A groove lets a binder surround its partner, but an exposed β-sheet offers mostly an edge of backbone hydrogen bonds and a face of mixed greasy and polar side chains. How can a small protein satisfy both? Our site, a sheet with adjoining helices, belongs to an HPr-rel-A system PqqD family protein from Sulfuricella.

Target: MRLNQKWQVAAENELLYHSWGDEFVVYNGATGDTHLLGLAAAQVLLKLQQAPADTVSLAEWIAPLQQIEPDDEFVFFIEQILTDFDSLGIIEHTQL

Starting 64-residue minibinder: SNIRTLRGEKFPGFSSEEPEYVIERLKKGVEELRREGKEKEAELMKKQYENVKRDWEEYKRLYQ

Structure prediction before any mutation:
């Protein structure tokens, strides 16, 4: 896993977002799946919708929003979220 | 877990009320989008609603 390689939302996805209360929900039109997201996962996905980003940059952006330090443990936590999104087909590494 | 999927064998990881609450919110969301004139978004959310509802009903028939 390369922490400096950028992630992006996969090009074929058709994502629809909803939120209510403390929950964030995303629909992937390409797979037909609905996913419930915790706050950190939602923040990761929303950031990637704006622009591709690498793991460390995401951790540095998100940690202040959650009032924590972007230490190695938090970077690993973000990496696990990215791995899950990748396994679901929601994100991919950027080409080139 | 920060990402949970409403499908098939993953349903045991939810409380019994979570899928039903999501289904109801999606139904209301379709109606709201149509009132706002957002028909493309409403149709996409309707597909989402139908997928979750179908999978939840199938799960209940097979495992409850």
């Amino acid at each position: 896993m390369r922490l400096n390689q950028k992630w992006q939302v996969a090009a074929e996805n058709e994502l629809l977002y909803h939120s209510w209360g403390d929950e964030f929900v995303v629909y992937n039109g390409a797979t037909g799946d609905t996913h419930l997201l915790g706050l950190a996962a939602a923040q990761v996905l929303l950031k990637l919708q704006q622009a591709p980003a690498d793991t460390v940059s995401l951790a540095e952006w998100i940690a202040p929003l959650q009032q924590i330090e972007p230490d190695d443990e938090f970077v690993f936590f973000i990496e696990q979220i990215l791995t899950d999104f990748d396994s679901l087909g929601i994100i991919e590494h950027t080409q080139l | 877990s920060n990402i949970r999927t409403l499908r098939g064998e993953k349903f045991p990881g939810f409380s019994s009320e979570e899928p039903e609450y999501v289904i109801e919110r999606l139904k209301k969301g379709v109606e709201e989008l149509r009132r706002e004139g957002k028909e493309k978004e409403a149709e996409l959310m309707k597909k989402q609603y139908e997928n979750v509802k179908r999978d939840w009903e199938e799960y209940k028939r097979l495992y409850q």

The binder's strand pairs with the target's backbone at T34 and L36, while its second and third helices cover the sheet. All structures and effects here come from prediction, and real binding may differ. Mutations are always in the binder, and each mutant is compared with the baseline, the best design so far.

## Mutant 1

Problem: What follows from L6A/L44I, which shortens one leucine and reshapes another?

Solution: Predicted binding is sharply reduced. In the baseline, loop residue L6 rests on target T34, and L44 in helix 3 on target L16 and Y27. The mutant has no reliable placement, so lost packing is only an inference.

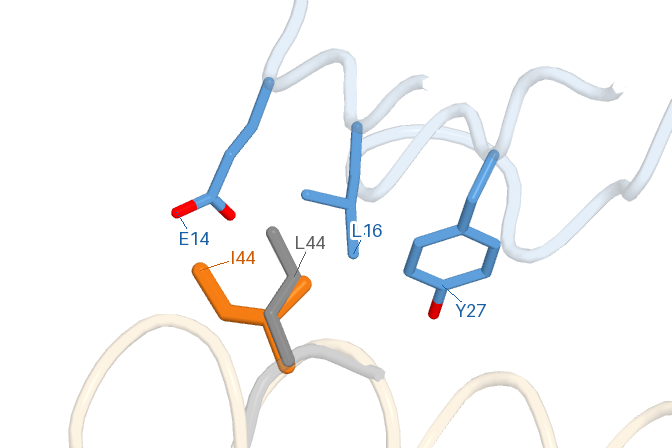
L44I overlaid on the baseline pose near target L16 and Y27, with the old side chain gray, the new orange and target residues blue. Only one of the repeated predictions is pictured each time, with dashes for its possible hydrogen bonds; the description keeps to bonds found in a majority of the models.

## Mutant 2

Problem: Does helix 2 accept Y21F/R25Y?

Solution: The pair is predicted to be strongly deleterious. Y21 grazes target W20 and R25 lies against it. Removing a hydroxyl and a charge leaves no trustworthy complex, and either loss could be responsible.

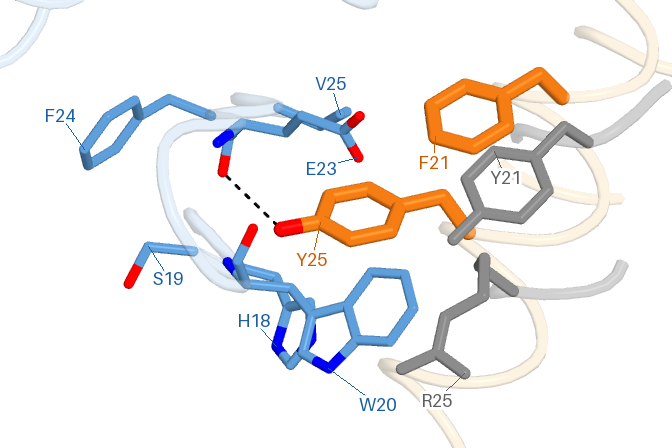
Y21F/R25Y near target W20 and E23.

## Mutant 3

Problem: What about R4N/Y21W/L44F, which enlarges two side chains and shortens one in the strand?

Solution: It scores far below the baseline. R4 normally pairs with target L36 through backbone, which asparagine could also do. With no dependable docking, the cause stays open.

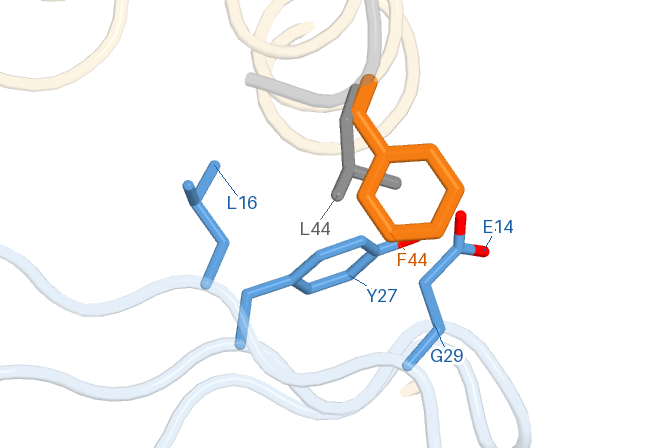
L44F overlaid on the baseline pose near target L16 and Y27.

## Mutant 4

Problem: How does L6I/E41D/Q48R fare?

Solution: Predicted binding drops steeply, and the placement becomes uncertain. In helix 3, E41 only brushes target L16, but Q48 hydrogen-bonds to target H18 and T34. A long, charged arginine may fit poorly there, though it is not tested alone.

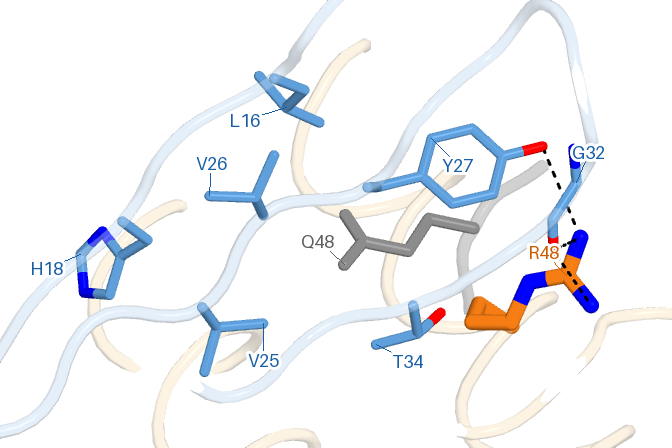
Q48R among target H18, Y27 and T34.

## Mutant 5

Problem: What does L44F do by itself?

Solution: It is predicted to be highly deleterious, with no convincing complex. The space against target L16 and Y27 seems to suit leucine better than a rigid ring. This mutation could be enough to explain mutant 3.

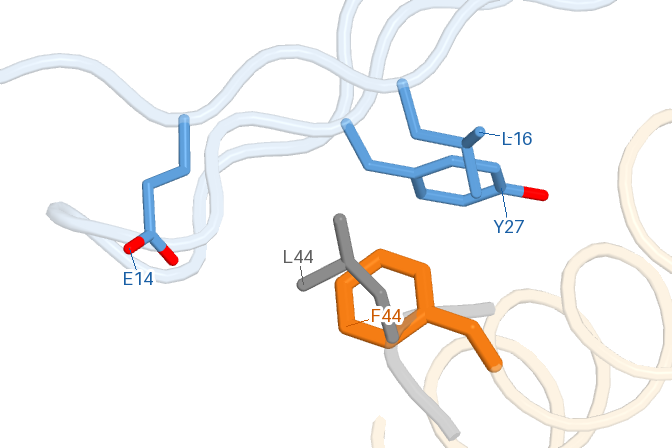
L44F beside target L16 and Y27.

## Mutant 6

Problem: Can the interface accommodate R4T/M45F/Q48N?

Solution: The mutant scores far below the baseline and docks unreliably. Flexible M45 in helix 3 fits against target L16 and H18. Phenylalanine might crowd them, and the shorter N48 might miss its partners, but these effects cannot be separated.

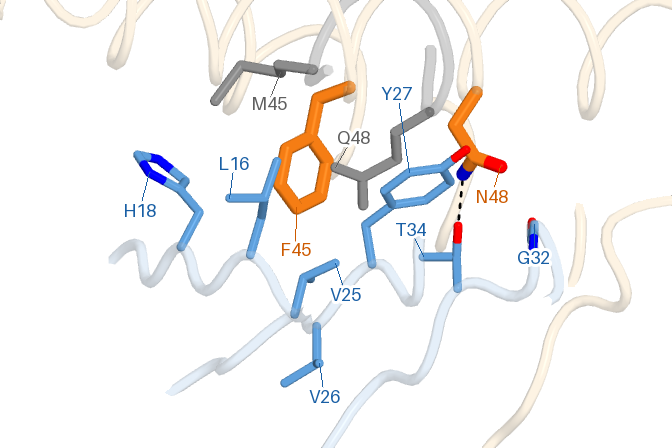
M45F/Q48N near target L16, H18 and T34.

## Mutant 7

Problem: What results from F14Y/R25K/L44R?

Solution: Predicted binding is greatly reduced, leaving no credible pose. Loop residue F14 normally touches target L36. Two mutations are conservative, so suspicion falls on the charge replacing L44 at a hydrophobic contact.

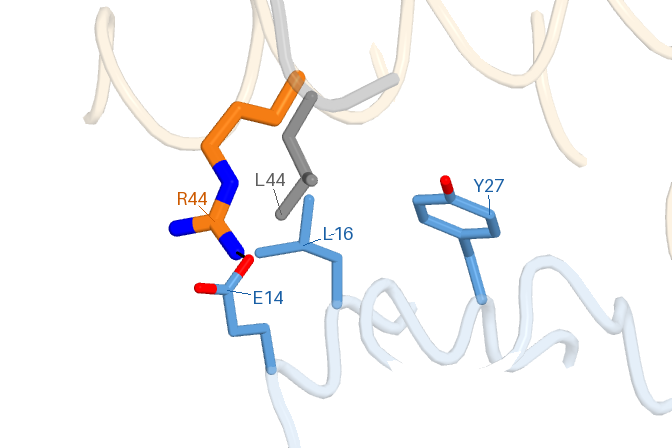
L44R beside target L16 and Y27.

## Mutant 8

Problem: What happens when V22W puts a large ring on helix 2?

Solution: Predicted binding is improved. Valine scarcely reaches target W20 and L36, whereas tryptophan lies against both, plus target E23 and V25. Binder Y21 also gains a hydrogen bond to target E23. The indole apparently fills vacant space, and this mutant becomes the baseline.

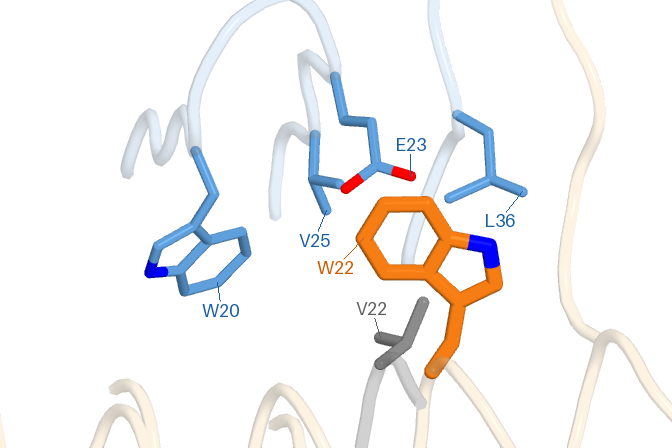
V22W among target W20, E23, V25 and L36.

## Mutant 9

Problem: Y21R/Q48A adds a charge and removes an amide. What is the net effect?

Solution: It scores above the baseline and replaces it. R21 turns the hydrogen bond with target E23 into a salt bridge. A48 gives up the bonds to target H18 and T34 but still touches Y27. Binder E41 and L44 gain packing while V52 loses it, suggesting that helix 3 resettles. Neither mutation can be credited alone.

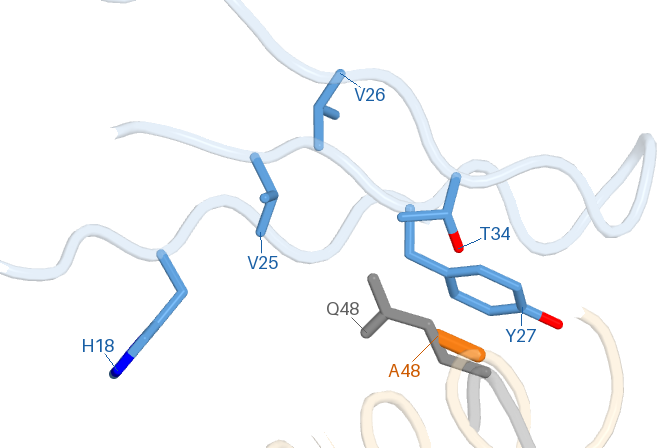
Q48A near target H18, Y27 and T34.

## Mutant 10

Problem: Do the conservative swaps N2Q/R7K/R25K matter?

Solution: Together they are predicted to be beneficial, giving a new baseline. Q2, just before the strand, adds a hydrogen bond to target A40's backbone and reaches target F77. K7 and K25 preserve salt bridges to target D33 and E23. Glutamine's extra length is a plausible, unisolated cause.

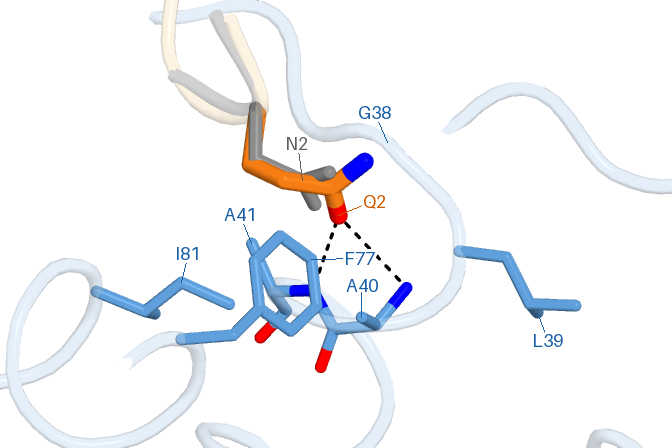
N2Q near target A40, A41, F77 and I81.

## Mutant 11

Problem: Where does Q2E/R4I/V52T rank?

Solution: It scores below the baseline. E2 and I4 retain their predecessors' contacts, but T52 in helix 3 nearly loses target T34. Weaker packing may contribute, as may the shift toward negative charge against an acidic target.

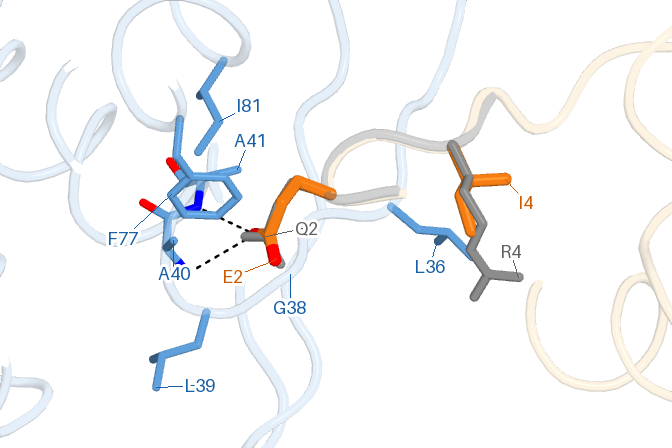
Q2E/R4I near target L36, A40 and A41.

## Mutant 12

Problem: What does exchanging charge for a hydrocarbon in K25L do?

Solution: Predicted binding is essentially unchanged, and the baseline stays. Leucine loses the salt bridge to target E23 but still covers target W20, to which binder E32 gains a hydrogen bond. This bridge seems dispensable in that setting.

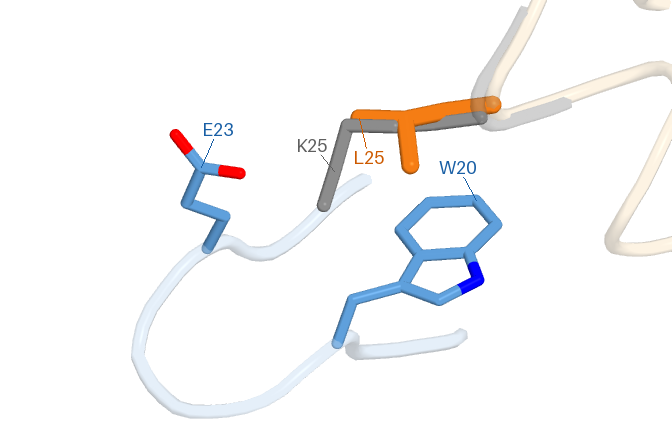
K25L beside target W20 and E23.

## Mutant 13

Problem: How does the interface respond to T5E/L26I/E41Q?

Solution: Predicted binding is much reduced. E5 keeps the strand's hydrogen bond to target H35 and reaches L88, I26 meets target V25, and Q41 stays on target L16. However, binder I3 loses target H35 and D84, and binder M45 loses target W20. Those losses may outweigh the gains.

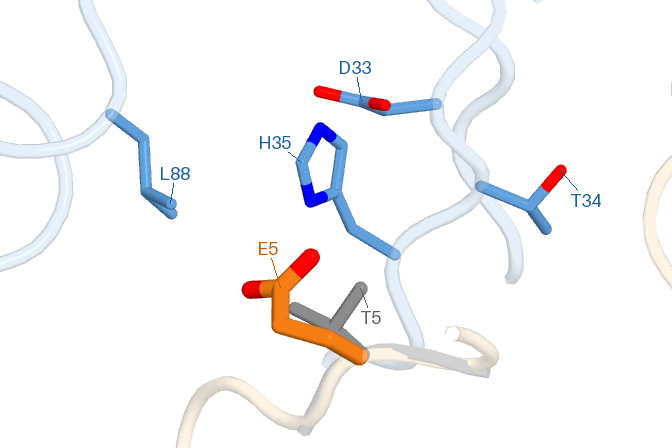
T5E near target H35 and L88.

## Mutant 14

Problem: What is expected of F14S/M45P/N51T?

Solution: The set is predicted to be severely deleterious, with no settled pose. Serine removes the ring on target L36, and proline may distort helix 3 where M45 covers target L16, H18 and W20. Threonine also replaces N51, which hydrogen-bonds to target G32's backbone.

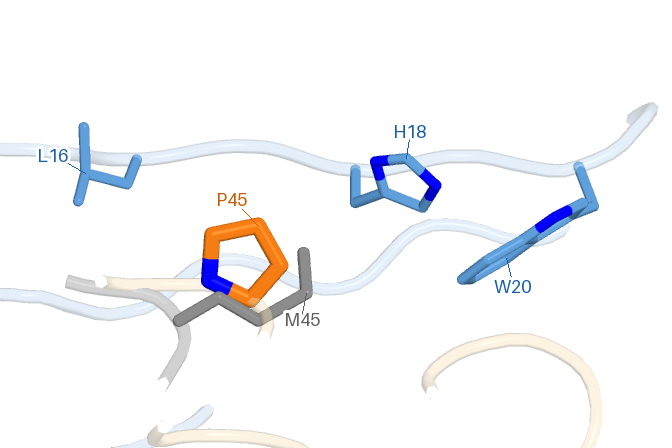
M45P near target L16, H18 and W20.

## Mutant 15

Problem: And N51A alone?

Solution: It is predicted to be neutral, so the baseline keeps N51. Alanine loses the hydrogen bond and merely skims target G32. That bond evidently adds little, perhaps because water can satisfy the same backbone group.

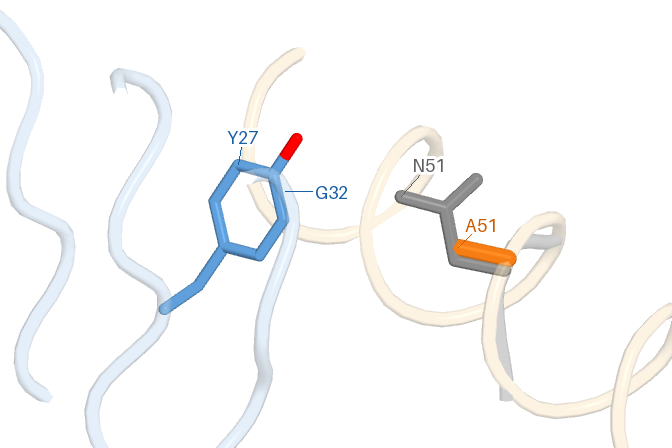
N51A near target Y27 and G32.

## Mutant 16

Problem: What comes of W22K/K40M?

Solution: It scores far below the baseline, and its position is unresolved. K40 hardly contacts target N13, whereas W22 spans target W20, E23, V25 and L36. Given mutant 8, losing the indole is the likelier cause.

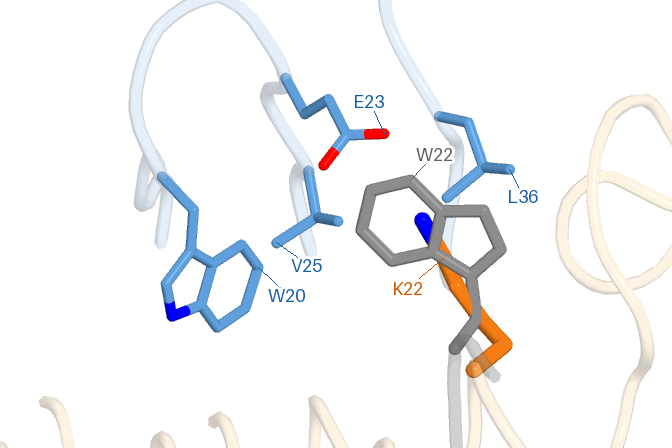
W22K overlaid on the baseline pose near target W20, E23, V25 and L36.

## Mutant 17

Problem: How does the more hydrophobic Q2L/L6F compare?

Solution: Predicted binding falls markedly. L2 still touches target F77 and I81, but its side chain cannot hydrogen-bond to the backbone of target A40 and A41. F6 adds packing on target T34, while binder L33 loses target H18. The missing polar bonds are a reasonable suspect.

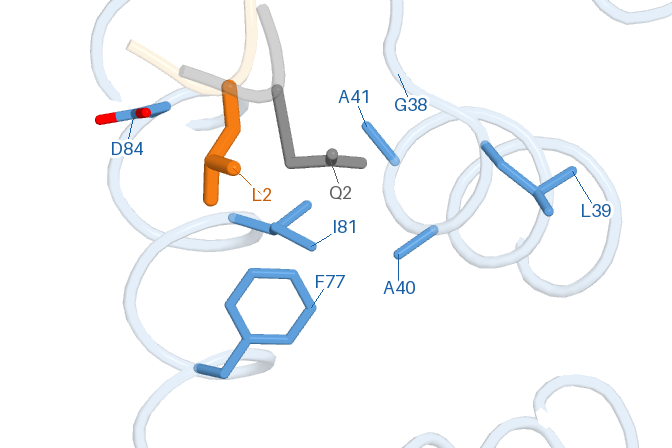
Q2L near target A40, A41, F77 and I81.

## Mutant 18

Problem: What is the effect of R4K/L26Y?

Solution: The pair is predicted to be strongly deleterious. K4 keeps the backbone pairing with target L36. L26 barely meets target W20, whereas Y26 reaches target T34, and binder L33 loses target H18. The ring may displace helix 2, but the contacts hardly explain so large a drop.

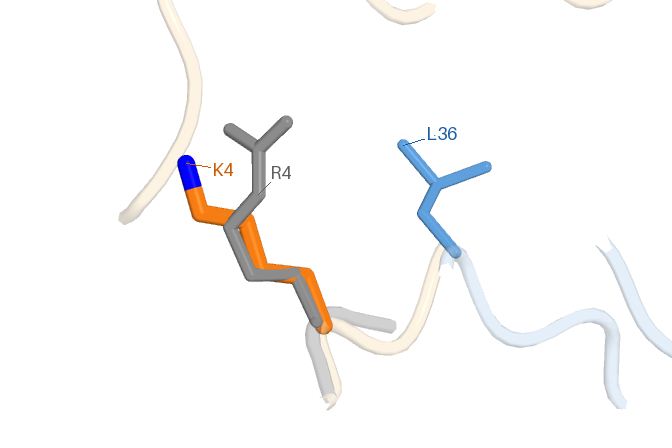
R4K beside target L36.

## Mutant 19

Problem: What happens when G29E adds a side chain to helix 2?

Solution: Predicted binding is drastically reduced, and no reliable complex forms. G29 sits just within reach of target W20. Glutamate usually suits a helix better than glycine, so the likely trouble is a lack of room for its bulk or charge.

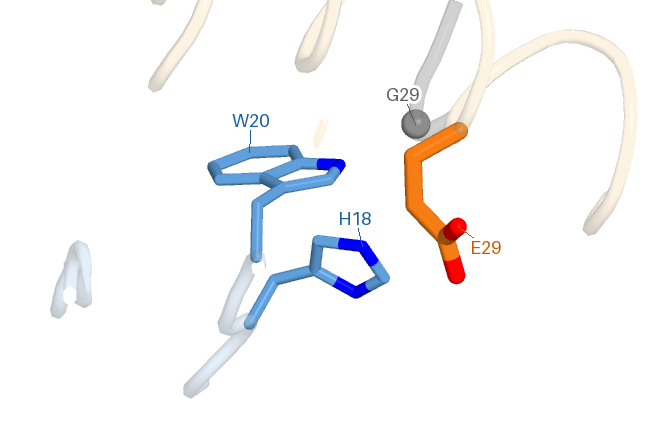
G29E near target H18 and W20.

## What the target wants

The best design is mutant 10, carrying N2Q/R7K/Y21R/V22W/R25K/Q48A. It scores far above the start, with a confidently predicted interface.

Final sequence: SQIRTLKGEKFPGFSSEEPERWIEKLKKGVEELRREGKEKEAELMKKAYENVKRDWEEYKRLYQ

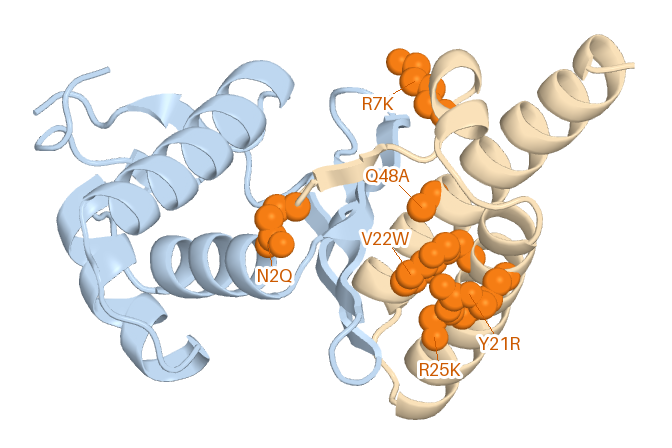
The final complex, with the target pale blue, the binder pale orange and side chains that differ from the start as orange spheres.

The predictions favor a binder strand paired with target T34 and L36, with I3 against target L37 and F85 and T5 bonded to target H35. Ahead of it, polar Q2 meets the backbone of target A40 and A41.

On the sheet, the clearest preference is for tryptophan at binder position 22, over target W20, V25 and L36. Binder L44 and M45 supply aliphatic packing on target L16, and small A48 fits against target Y27. Basic residues at binder positions 7 and 21 complement target D33 and E23, although these pairs are never tested alone. The salt bridge from K25 and the hydrogen bond from N51 each appear optional.

The predictions argue most directly against phenylalanine at binder position 44 and glutamate at 29. With less certainty, they also disfavor leucine at 2, lysine at 22 and proline at 45. Added bulk seems useful only where the target leaves room for it.